Student: The target is a winged helix-turn-helix domain-containing protein from Serratia.

Its sequence: MIFIINGRVKFNEYEGTLESVNAPQNMQPLAAAACRLLSIFVRNNEMLIKRQQLLEEVWEERGLKGTNSNLNNYISLLRRHLAQLGETELIITYPRQGFKFVAKKLADTPLPNRKKNKT

The starting minibinder: SLEEERRETLEDIRQLRRALRRAFRMLRTAGGERARKLRKKIRRDIRFLRADLRRLRFVRREMQ

All structures and binding outcomes here are computed rather than measured. In the first round, is the K41R variant predicted to be the better binder?

Tutor: No, it is predicted to be worse. Lys41, on the binder's second helix, rests against target Arg62 and hydrogen-bonds to its backbone. Arginine keeps the charge but only grazes Arg62, and binder Leu16 loses contact with target Leu64. Those losses probably explain the drop, and the starting design stays.

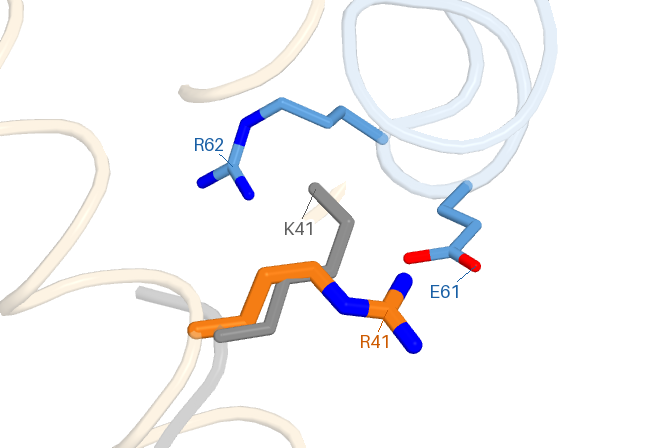
K41R beside target Glu61 and Arg62, with the old side chain in gray, the new one in orange and target residues in blue. The close-ups each come from a single predicted structure, whose polar contacts are dashed; the text follows the consensus of the predictions, so the two can differ.

Student: Would the binder be expected to bind better or worse after F58T?

Tutor: Neither, it should be similar. Phe58, late in the binder's second helix, lies against target Gln28 and Pro29, whereas the smaller threonine just brushes Pro29. Binder Glu8 also settles against target Asn70. The ring seems dispensable, but with no gain the mutation is set aside.

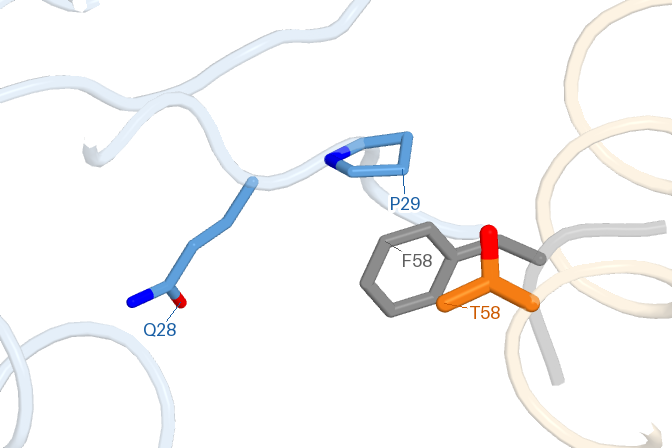
F58T with target Gln28 and Pro29.

Student: Is the variant with D12Y and T29G modelled as stronger or weaker than the best design so far?

Tutor: Far stronger, by prediction. On the binder's first helix, Asp12 forms a salt bridge with target Arg36. Tyrosine instead nestles against target Ala32, Ala33, Trp59 and Leu64 and hydrogen-bonds to the Val58 backbone. Some contacts go, including binder Lys41's hydrogen bond. Binder position 29 has no lasting target contact before or after, so covering the hydrophobic patch is a plausible explanation, though this round cannot separate the mutations. Both carry forward.

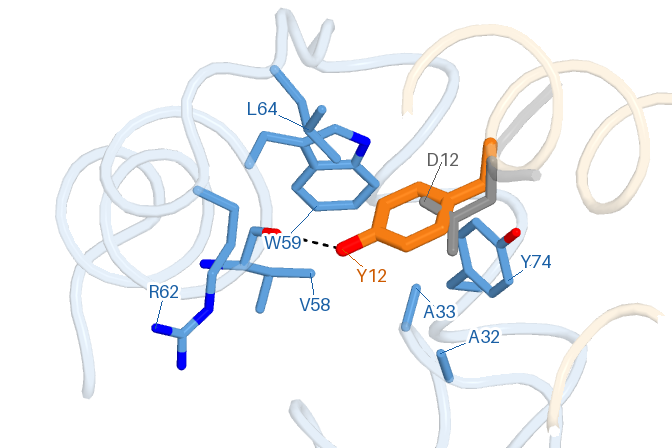
D12Y among target Ala32, Ala33, Val58, Trp59 and Leu64.

Student: Is the F48D variant predicted to retain less affinity than the best design so far?

Tutor: No, it is predicted to hold more, and it is kept. Phe48, on the binder's second helix, leans on target Ala32 and Arg62. Aspartate still meets Ala32 and forms a salt bridge with Arg62, as binder Asp45 now does too. That positive target side chain appears to prefer carboxylates to a neighbouring ring.

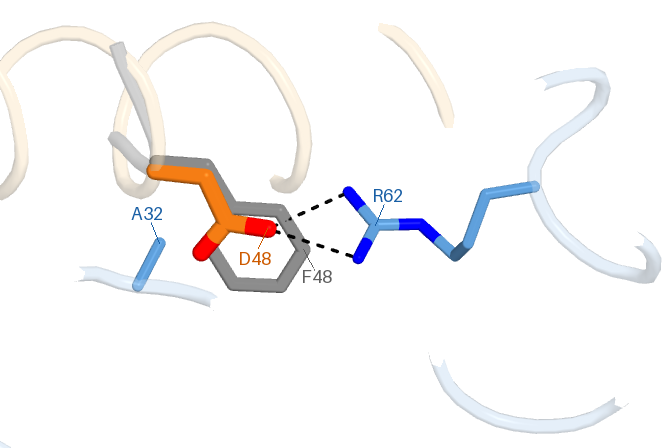
F48D with target Ala32 and Arg62.

Student: What is the expected binding outcome of R44E?

Tutor: Probably unchanged binding. Arg44, on the binder's second helix, sits against target Arg62, positive beside positive. Glutamate removes that pairing, and binder Asp48 gains a salt bridge with target Arg36. Yet the glutamate itself hardly reaches either arginine, and the contacts leave the lack of benefit unexplained. The binder keeps Arg44.

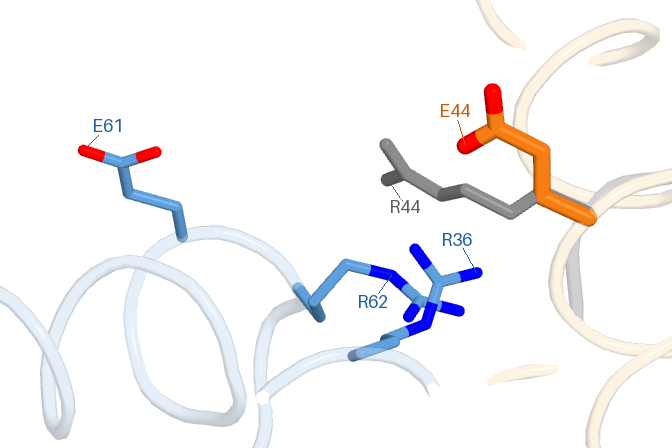
R44E near target Arg36, Glu61 and Arg62.

Student: In which direction does R55G push predicted binding?

Tutor: Downward. Arg55, on the binder's second helix, hydrogen-bonds to the backbone of target Pro29 and lies along Leu30 and Ala31 in the same loop. Glycine has no side chain to hold that loop and also tends to loosen helices. Either effect could contribute, and the mutation is dropped.

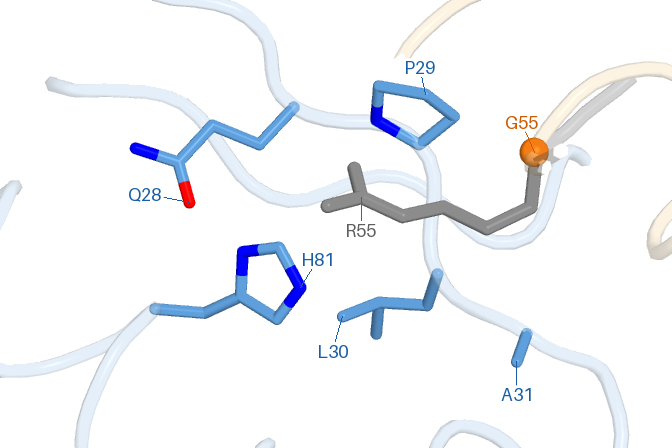
R55G beside target Pro29, Leu30 and Ala31.

Student: Is the R55Y variant predicted to be the better binder here?

Tutor: Yes, predicted better. Tyrosine gives up the hydrogen bond to target Pro29, but its ring contacts target Pro29, Leu30, Ala31, Leu77 and His81, and it hydrogen-bonds to Arg80 and His81. Binder Phe58 also trades target Gln28 for His81. A broad ring with a polar tip seems well suited to spanning the target's loop and helix, and the mutation carries forward.

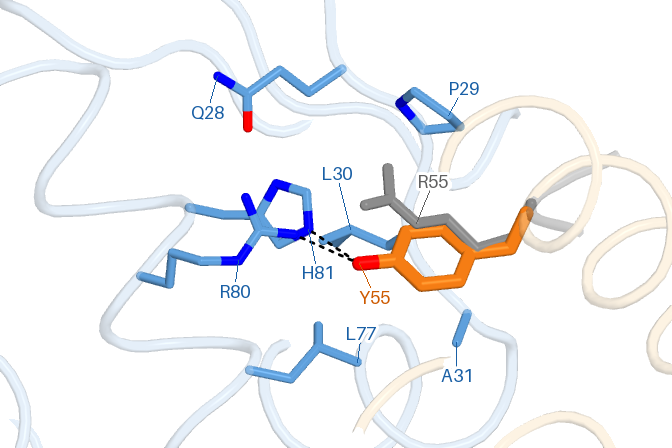
R55Y among target Pro29, Leu30, Ala31, Leu77, Arg80 and His81.

Student: Would the binder bind better or worse after D52L?

Tutor: Far worse, according to the prediction. Asp52, on the binder's second helix, hydrogen-bonds to the backbone of target Ala32, which a leucine side chain cannot do. That may be the cause, but the variant cannot be placed reliably on the target, so its contacts are unknown. The aspartate stays.

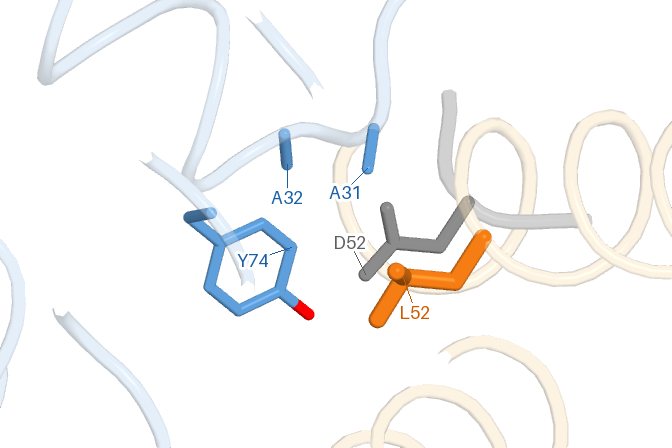
D52L with target Ala31, Ala32 and Tyr74.

Student: Is the E8D variant computed to be stronger or weaker than the best design so far?

Tutor: Neither, about on par. Glu8, on the binder's first helix, hydrogen-bonds to target Asn70 and Asn73 and, through its own backbone, to Tyr74. The shorter aspartate loses Asn70 but keeps the other bonds and still lies against Tyr74, which apparently suffices. The binder retains Glu8.

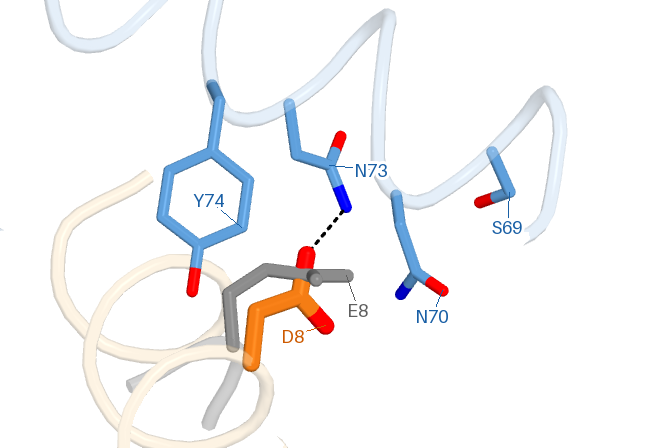
E8D facing target Ser69, Asn70, Asn73 and Tyr74.

Student: Does the K41E variant retain less predicted affinity than the best design so far?

Tutor: No, it retains about the same. By now binder Lys41 only skims target Arg62, and glutamate makes no persistent contact. Reversing the charge probably matters little because this position has become peripheral. The mutation is not kept.

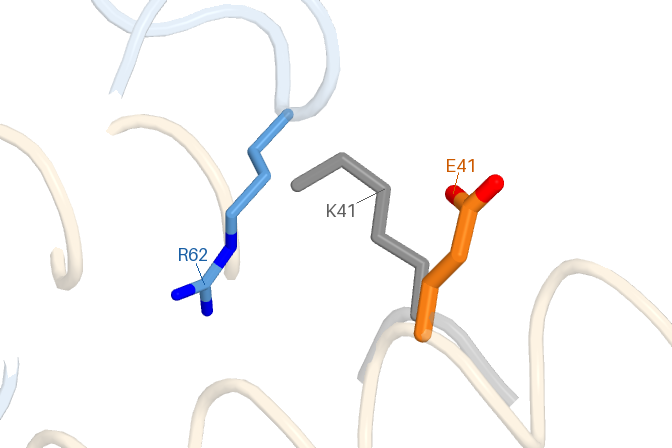
K41E near target Arg62.

Student: What is the expected binding outcome of D52S?

Tutor: Probably greatly diminished binding. Serine is polar, but it scarcely reaches target Ala32, and the aspartate's bond to that backbone disappears. Binder Glu8 and Glu11 also lose contacts around target Asn70, despite gains elsewhere for binder Tyr12 and Leu16. Together with D52L, this suggests that the site needs aspartate's reach and charged hydrogen-bond acceptor, and the binder keeps Asp52.

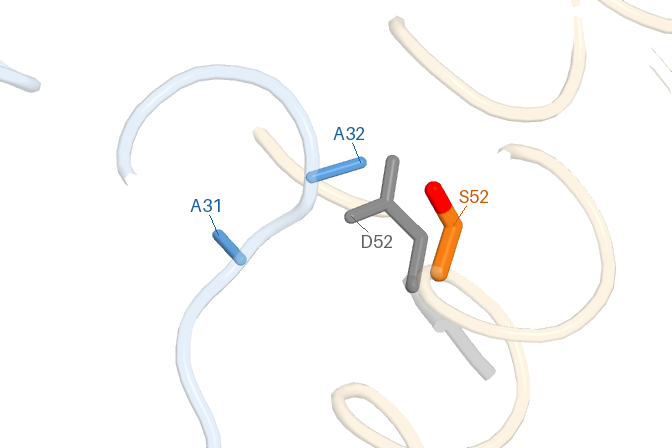
D52S beside target Ala31 and Ala32.

Student: In which direction does L2W push modelled binding?

Tutor: Downward, so leucine stays. At the start of the binder's first helix, both leucine and tryptophan make only glancing contact with target Arg80. However, binder Tyr55 loses its hydrogen bond to that arginine, so the bulky ring may be disturbing a useful interaction nearby.

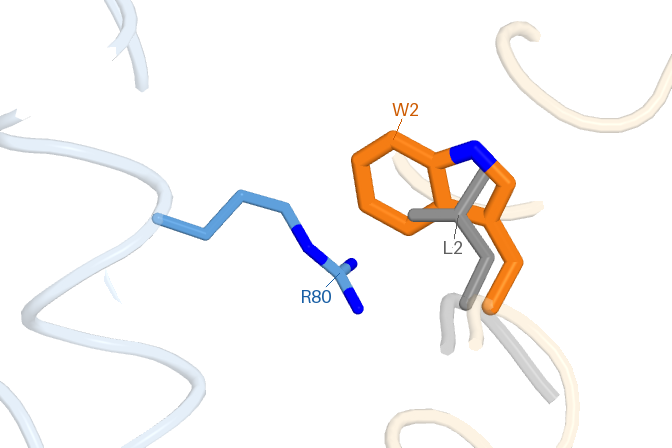
L2W near target Arg80.

Student: Is the variant with E5K and R44N predicted to be the better binder?

Tutor: No, predicted worse. Glu5, on the binder's first helix, touches target Leu77 and forms a salt bridge with Arg80. Lysine loses the bridge and most of the Leu77 contact, while binder Asn44 only grazes target Arg36 and Arg62. Binder Glu8 and Glu11 lose contacts too, and binder Arg47 comes near the similarly charged target Arg36. The broken bridge is a reasonable suspect, but neither mutation is tested alone. Both are dropped.

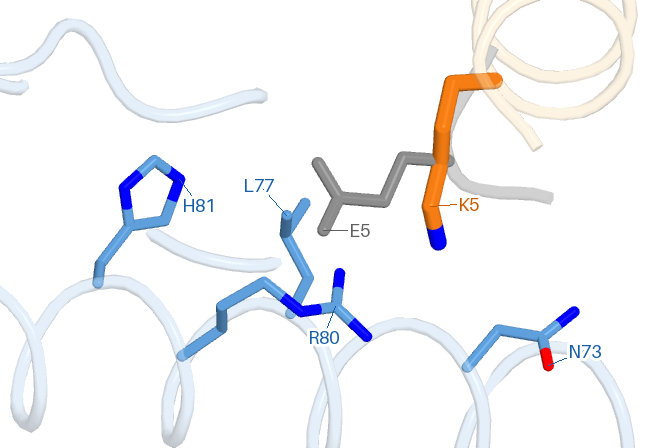
E5K with target Asn73, Leu77, Arg80 and His81.

Student: Would binding be expected to get better or worse after R44E with R47I?

Tutor: Neither, it should be similar. Glutamate at binder position 44 removes a positive charge near target Arg36 and Arg62. A helical turn along, isoleucine gives up binder Arg47's contact with target Tyr14, including a bond to its backbone. Since R44E alone was neutral earlier, that contact probably adds little. Neither mutation is adopted.

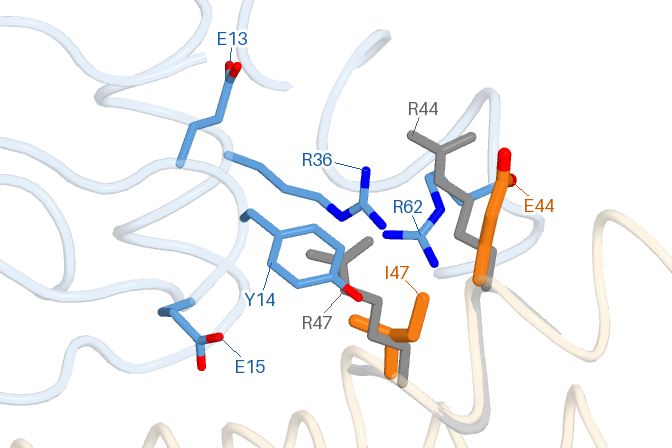
R44E and R47I near target Tyr14, Arg36 and Arg62.

Student: Is the variant with Y12F and R22K predicted to be stronger or weaker than the best design so far?

Tutor: Neither, roughly level. Without the hydroxyl, binder Phe12 cannot bond to the target's Val58 backbone. It stays against target Trp59 and exchanges Ala33 and Leu64 for Asn70 and Tyr74. Further along the binder's first helix, Arg22 has faint contact with target Gly63, and lysine has none that lasts. The ring at position 12 may therefore matter more than its hydroxyl. Both mutations are left out.

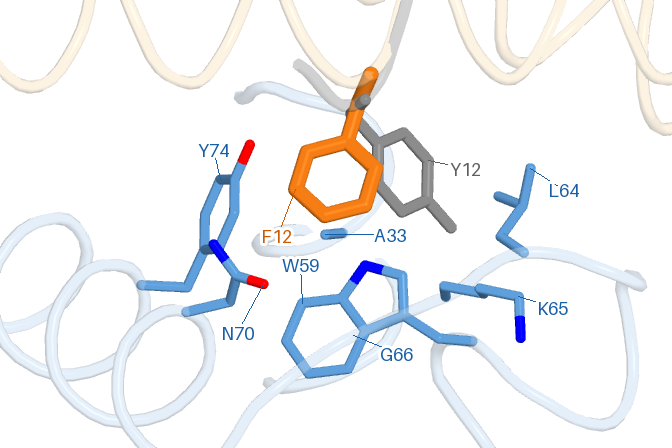
Y12F among target Ala33, Trp59, Leu64, Asn70 and Tyr74.

Student: If K41R is made on the best design so far, does it retain less predicted affinity?

Tutor: No, about the same, and lysine stays. Binder Lys41 merely brushes target Arg62, and arginine finds no stable contact. In the first round this mutation cost a hydrogen bond, but that bond is already gone here. This likely explains why one substitution fares differently in two backgrounds.

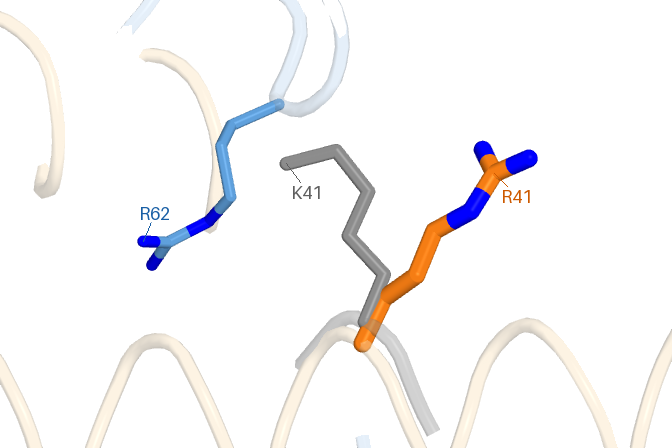
K41R near target Arg62.

Student: What is the expected binding outcome of R54M with F58I?

Tutor: Probably unchanged binding. Arg54, on the binder's second helix, hydrogen-bonds to the backbones of target Glu15 and Gly16 and touches Pro29, and methionine loses all of this. Binder Ile58 keeps target Pro29 but loses His81. These contacts may be worth less than they look, perhaps because water can replace such hydrogen bonds. Neither mutation is carried forward.

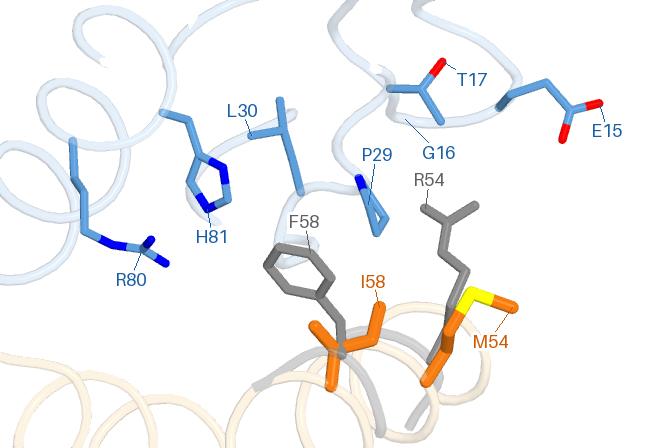
R54M and F58I with target Glu15, Gly16, Pro29 and His81.

Student: Which design is best overall?

Tutor: The one carrying D12Y, T29G, F48D and R55Y. It is predicted to bind far better than the start, and its interface is modelled with confidence.

Its sequence: SLEEERRETLEYIRQLRRALRRAFRMLRGAGGERARKLRKKIRRDIRDLRADLRYLRFVRREMQ

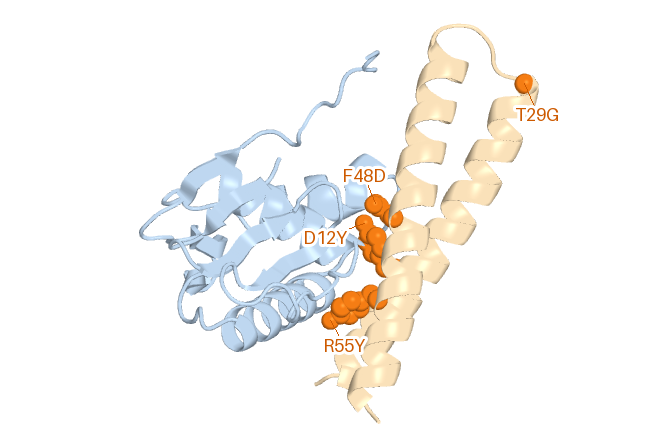
The whole final complex, with the target in pale blue, the binder in pale orange and side chains that differ from the start as orange spheres.

Student: What does this target want from a binder?

Tutor: The predictions favor aromatic side chains at two binder positions. At 12, tyrosine or apparently phenylalanine covers the patch around target Trp59. At 55, tyrosine links the target's Pro29 loop to Leu77, Arg80 and His81. They also favor aspartate at 52, bonded to the target's Ala32 backbone, and aspartate at 48, which joins binder Asp45 in pairing with target Arg62. An acid at binder position 5 probably helps opposite target Arg80, and either acid serves at 8.

Binder positions 22, 44, 47, 54 and 58 appear more tolerant, as does 41 once its hydrogen bond is gone. The predictions argue most strongly against leucine or serine at 52, and also against glycine at 55, tryptophan at 2, and lysine at 5 combined with asparagine at 44.